Student: The binder covers a stretch of strands, with an adjoining helix and loops, on a DUF4258 domain-containing protein from Gammaproteobacteria.

The target is: MSKSEPLTIAEFPLTAKSAKRILRDLAENHTGRVKFSKHARERLEERDITIQQVLCVLKSTSNRFHEGPYQTERGDWKMNVEGIASGESIRVPLTLKRHEDDPQIFIITVINI

The starting minibinder, 63 residues long, is: SYREMVRYYRGFLRAIEQRRQAAERRGASAERERRLAQIREEDREGRDFYLYYLRKLREEEAQ

How is each step judged?

Tutor: Against the best design so far. Every structure, and every verdict on whether binding rises, falls or holds, is computed rather than measured.

Student: Does Y8W, in the binder's first helix, make a better or a worse binder?

Tutor: Neither; predicted binding stays comparable. Tyr8 hydrogen-bonds to the target's Thr109 and rests against it and Ile111. Tryptophan still touches Thr109 but trades the bond and Ile111 for contact with His39. The starting design stays.

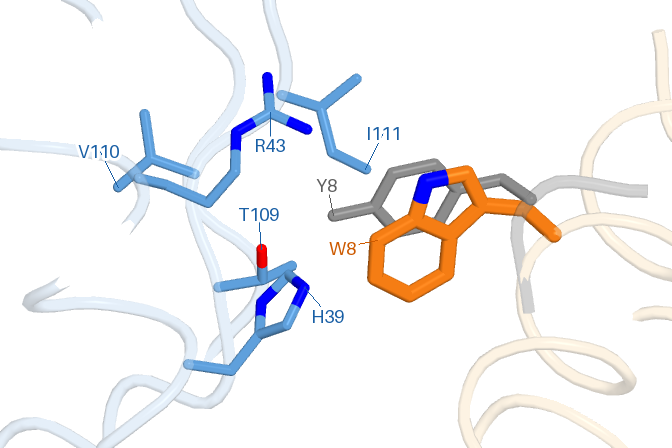
Y8W, with the old side chain gray, the new one orange, and target residues including His39, Thr109 and Ile111 blue. In every panel, a dashed line is a polar contact in that particular model; the text counts only contacts that most of the models share.

Student: Does binding survive F12K with E45S intact?

Tutor: No, it is predicted to weaken sharply. The binder's Phe12 lies against the target's His39 and Ile108, while Glu45, in its second helix, forms salt bridges with target Lys78 and Lys97 and a hydrogen bond with Thr95. The variant cannot be placed reliably, and either mutation could be responsible.

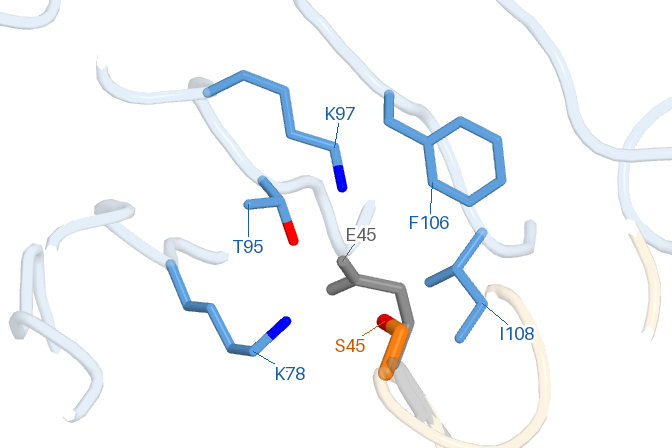
E45S overlaid on the earlier pose, near target Lys78, Thr95 and Lys97.

Student: Does R19W hurt binding?

Tutor: Yes, badly, in the prediction. Arg19, in the first helix, leans on the target's Lys38 despite their shared positive charge. Tryptophan removes that repulsion, yet no dependable complex emerges, so the contacts leave the loss unexplained.

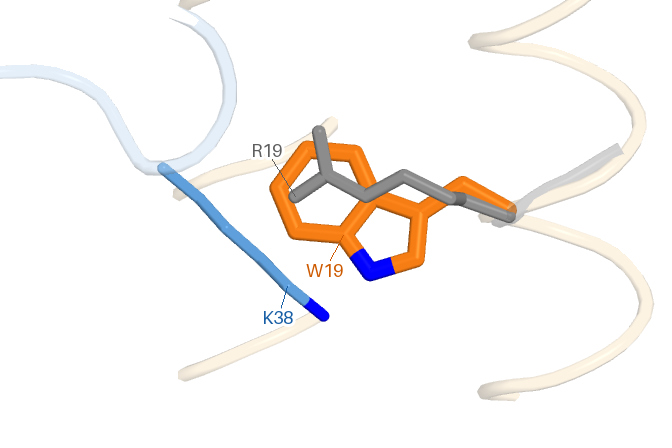
R19W overlaid on the earlier pose, beside target Lys38.

Student: True or false: Y8A with E42A would cost some binding.

Tutor: False; predicted binding is retained, though the pair is not adopted. Ala8 has no stable contact. Glu42, in the second helix, touches target Ser37 and hydrogen-bonds to the Lys38 backbone, whereas alanine only grazes the surface. New contacts may compensate: binder Tyr9 reaches target Asn80 and Pro93, and binder Phe12 reaches Thr109.

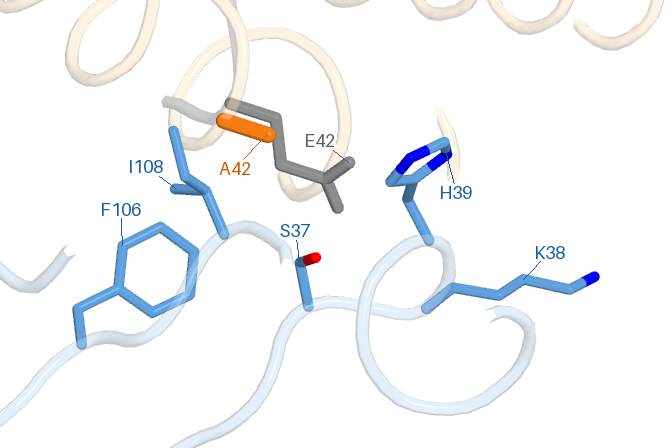
E42A near target Ser37, Lys38, Phe106 and Ile108.

Student: Could E45K boost binding?

Tutor: No, a large drop is expected, and the binder's placement becomes uncertain. A positive side chain replaces the acid that pairs with the target's Lys78 and Lys97, probably turning attraction into repulsion.

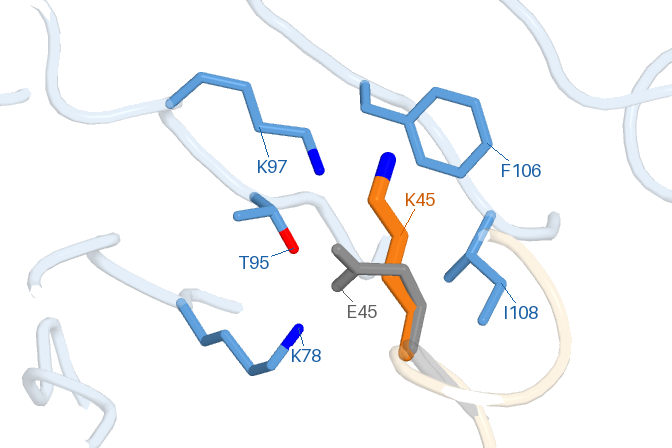
E45K overlaid on the earlier pose, near target Lys78 and Lys97.

Student: Is the binder better or worse with R19K?

Tutor: Worse, by prediction, with no trustworthy bound structure. Lysine keeps the charge beside target Lys38, so charge alone seems insufficient. Since tryptophan also loses, arginine's particular shape or hydrogen bonding may matter.

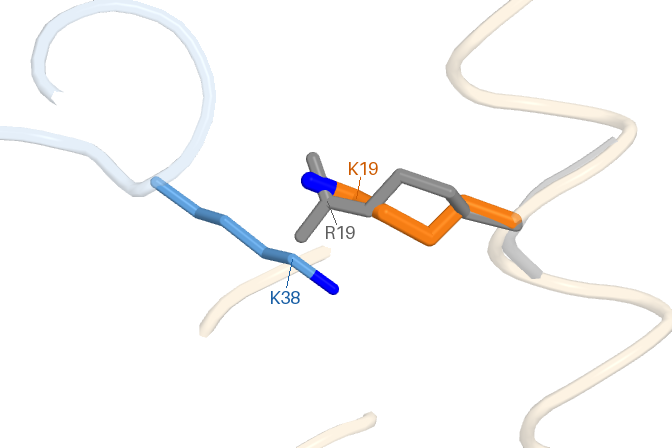
R19K overlaid on the earlier pose, beside target Lys38.

Student: Does binding come through E42S intact?

Tutor: No, modelled binding falls steeply, and no clear pose remains. Serine may be too short to keep glutamate's contacts with target Ser37 and Lys38. But alanine is tolerated here alongside Y8A, so length alone cannot explain it.

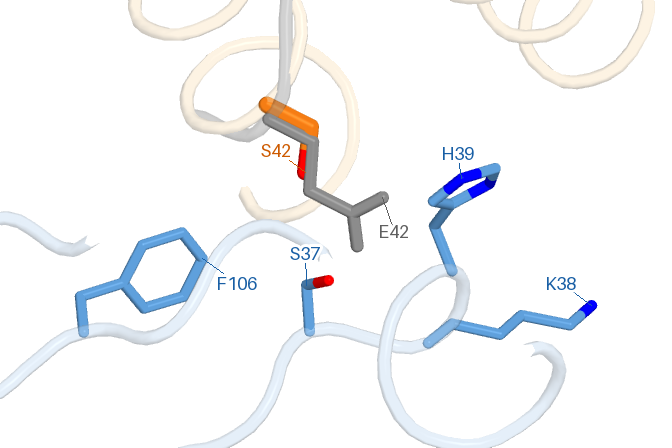
E42S overlaid on the earlier pose, near target Ser37 and Lys38.

Student: Does D48T hurt binding?

Tutor: Yes, the predicted loss is large. Asp48, in the second helix, sits against the target's Lys78 and forms a salt bridge with it. Neutral threonine cannot supply that pairing, a plausible cause, although the variant's own contacts are uncertain.

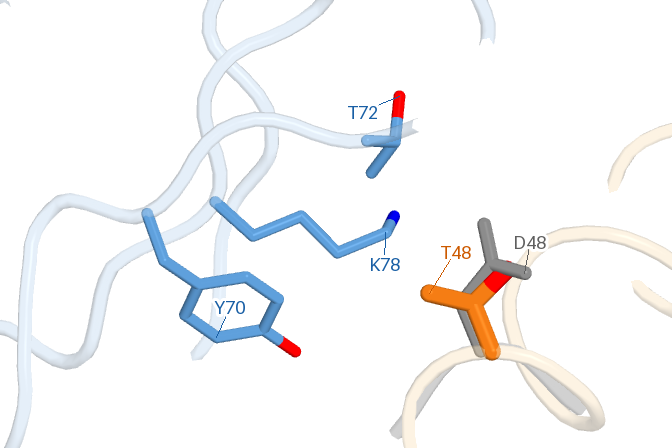
D48T overlaid on the earlier pose, near target Tyr70, Thr72 and Lys78.

Student: True or false: Y8N would cost some binding.

Tutor: False; computed binding holds level, and the starting design stays. Asparagine gives up the contacts with target Thr109 and Ile111 and makes no lasting replacements. Together with tryptophan and alanine, it suggests that Tyr8 contributes little.

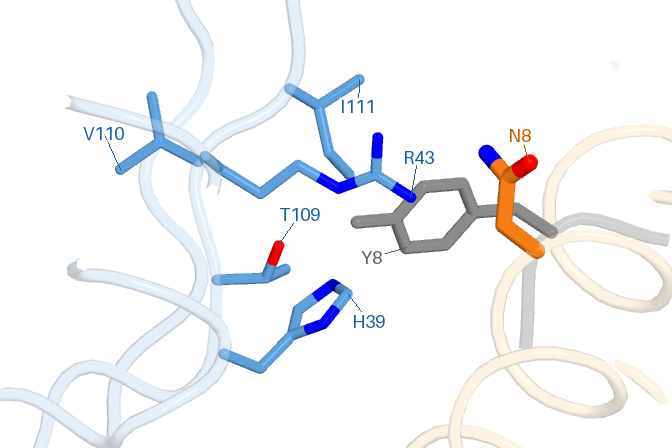
Y8N near target His39, Thr109 and Ile111.

Student: Could E42D with Y52D strengthen binding?

Tutor: No, it is expected to reduce binding greatly. One mutation shortens the acid beside target Ser37; the other replaces a second-helix ring lying against target Tyr70 with a small, charged group. The resulting pose is unreliable, and their effects cannot be separated.

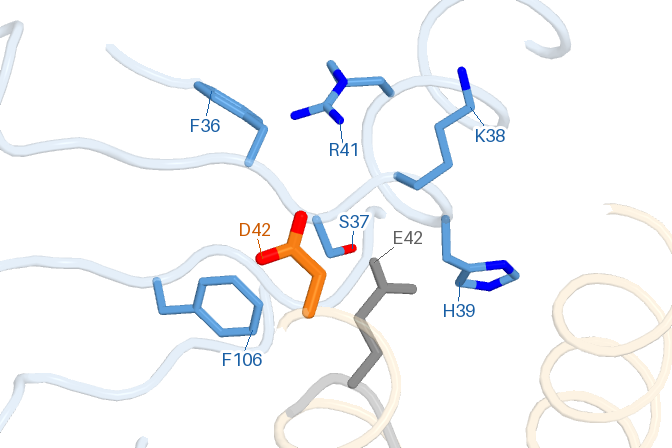
E42D near target Ser37, Lys38 and His39.

Student: Would you rate the binder better or worse with D48Y?

Tutor: Far worse in the prediction, with no convincing fit. Bulky tyrosine and small threonine both lose here, which points to the missing negative charge opposite target Lys78.

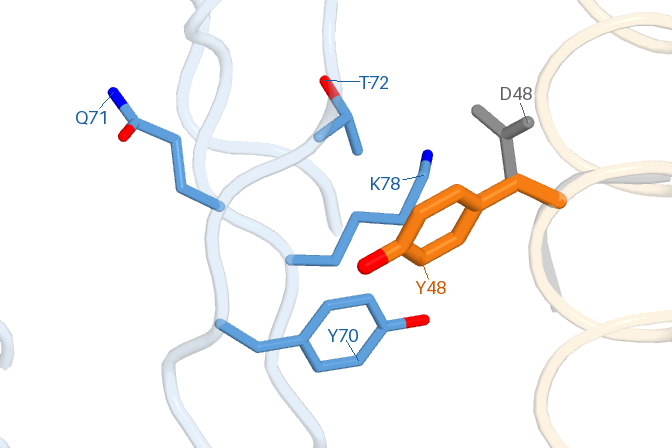
D48Y overlaid on the earlier pose, near target Tyr70 and Lys78.

Student: Does binding survive E41K?

Tutor: No, it is predicted to weaken severely. Glu41, in the second helix, forms a salt bridge with target Lys97 and touches Phe106. The variant has no settled placement; presumably its lysine repels the former partner.

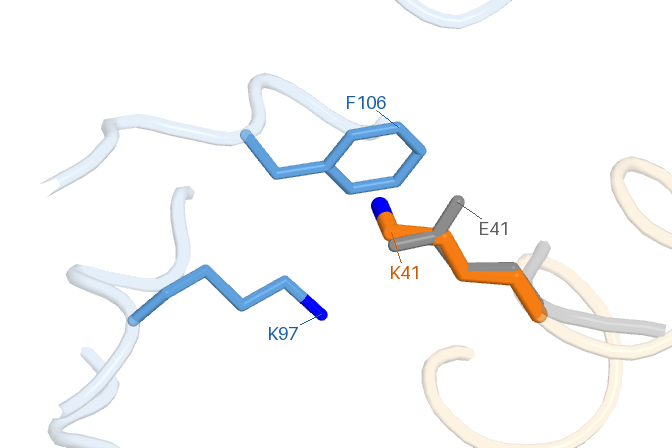
E41K overlaid on the earlier pose, beside target Lys97 and Phe106.

Student: Does Y52H hurt binding?

Tutor: No, it is predicted to help, and this becomes the best design so far. Histidine meets target Tyr70 as tyrosine does, while binder Glu42 loses its hydrogen bond to the target's Lys38 backbone. A smaller polar ring seems to suit the site, but these contacts do not explain the gain.

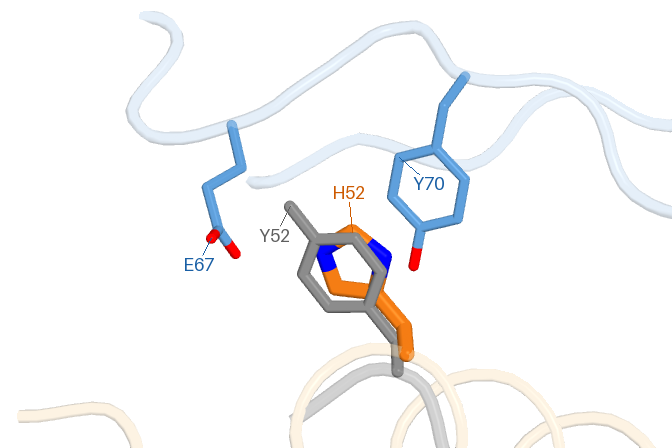
Y52H beside target Glu67 and Tyr70.

Student: True or false: adding R35E would cost some binding.

Tutor: False; the design gains predicted binding, and the mutation is kept. Arg35, in the second helix, has no consistent target contact, whereas glutamate forms a salt bridge with target Lys38. Binder Glu42 also regains its bond to that lysine's backbone. Complementing the charge probably accounts for the gain.

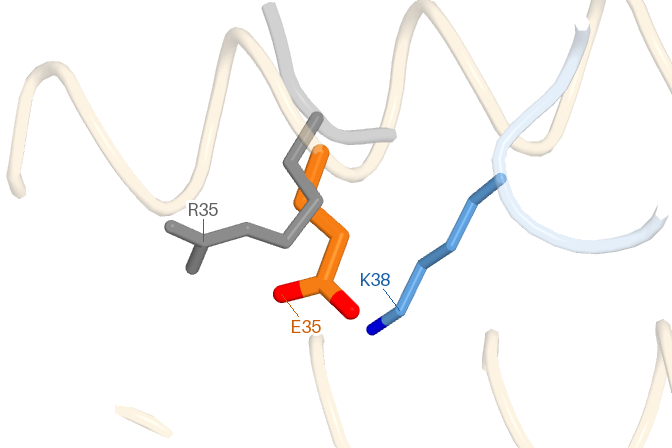
R35E beside target Lys38.

Student: Could E45D with F49Y boost binding?

Tutor: No, binding is expected to stay level, so neither is kept. The shorter Asp45 holds target Lys78 and Thr95 but loses the salt bridges that Glu45 now makes with Arg74 and Lys97. Binder Glu35 and Asp48 lose their bridges to Lys38 and Lys78 too. In the second helix, Tyr49 preserves phenylalanine's packing against target Lys78, Pro93 and Ile108 and adds a hydrogen bond to the Leu94 backbone, perhaps offsetting those losses.

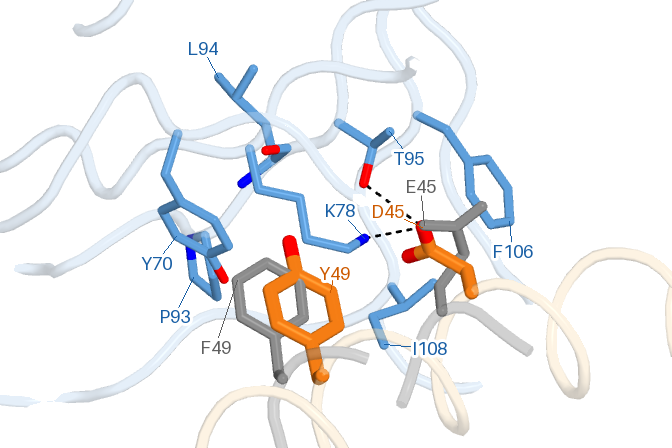
E45D and F49Y near target Lys78, Pro93, Leu94, Thr95 and Ile108.

Student: Does Y9F with A15E make a better or a worse binder?

Tutor: A better one, by prediction, and both first-helix mutations carry forward. Tyr9 only brushes the target, whereas Phe9, lacking the hydroxyl, settles against its nonpolar Pro93 and Ile108. Ala15 has no regular partner, but Glu15 hydrogen-bonds to target His39 and forms a salt bridge with Arg43. Elsewhere in the binder, Tyr2 and Met5 gain contacts while Phe12 and Glu45 shed some. Neither mutation can be credited alone.

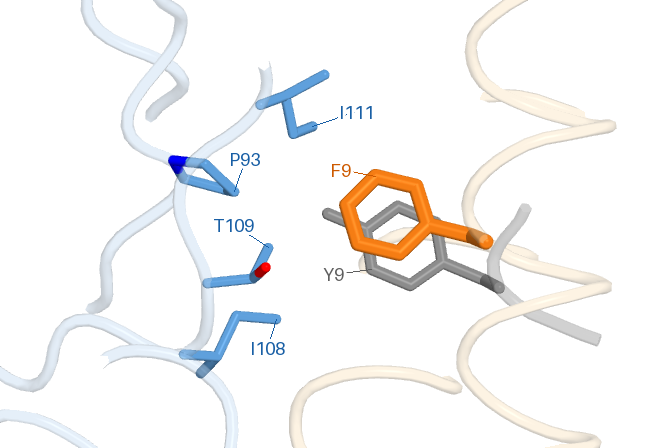
Y9F near target Pro93 and Ile108.

Student: Does binding survive E42Y with H52M intact?

Tutor: No, modelled binding weakens, and the pair is dropped. Tyr42 keeps contact with target Ser37, adds Phe106 and bonds to the Lys38 backbone. Met52 still touches target Glu67 and Tyr70 but lacks the hydrogen bond that His52 by now makes to Glu67. Binder Glu35 also loses its salt bridge. These losses may outweigh the gains, which include a bridge from binder Lys56 to target Glu67.

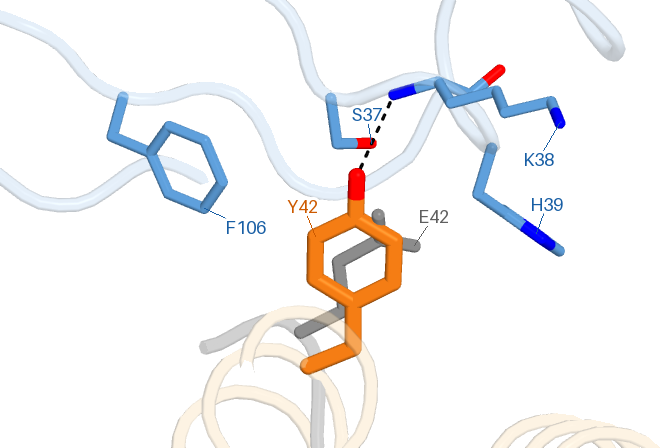
E42Y near target Ser37, Lys38 and Phe106.

Student: Which design ranks best overall?

Tutor: The one carrying Y9F, A15E, R35E and Y52H. It is predicted to bind far better than the start, with a confidently modelled interface.

Its sequence is: SYREMVRYFRGFLREIEQRRQAAERRGASAERERELAQIREEDREGRDFYLHYLRKLREEEAQ

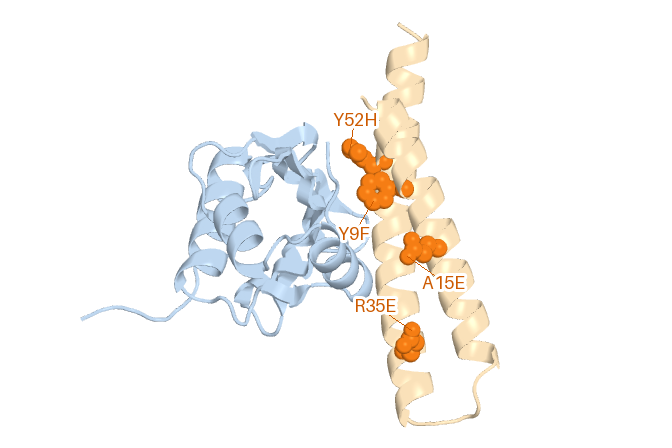
The final complex, with the target pale blue, the binder pale orange and side chains that differ from the start as orange spheres.

Student: So what does this target want from a binder?

Tutor: The predictions chiefly favor acids facing its positive side chains: binder Glu41, Glu45 and Asp48 opposite target Lys97, Lys78 and Arg74, and binder Glu35 opposite Lys38. They also favor Glu15 near target Arg43 together with Phe9 on Pro93 and Ile108, although these are supported only as a pair.

Rings supply much of the packing. Binder Phe49 shares that nonpolar patch, Phe12 meets target His39, and histidine is preferred at position 52, beside target Glu67 and Tyr70. Binder position 8 is permissive, while Arg19 and Glu42 are best retained, for reasons the contacts leave unclear.

The predictions argue against lysine at binder positions 41 and 45, against giving up the acid at 48, and against assuming that like charges side by side, as at position 19, always need removing.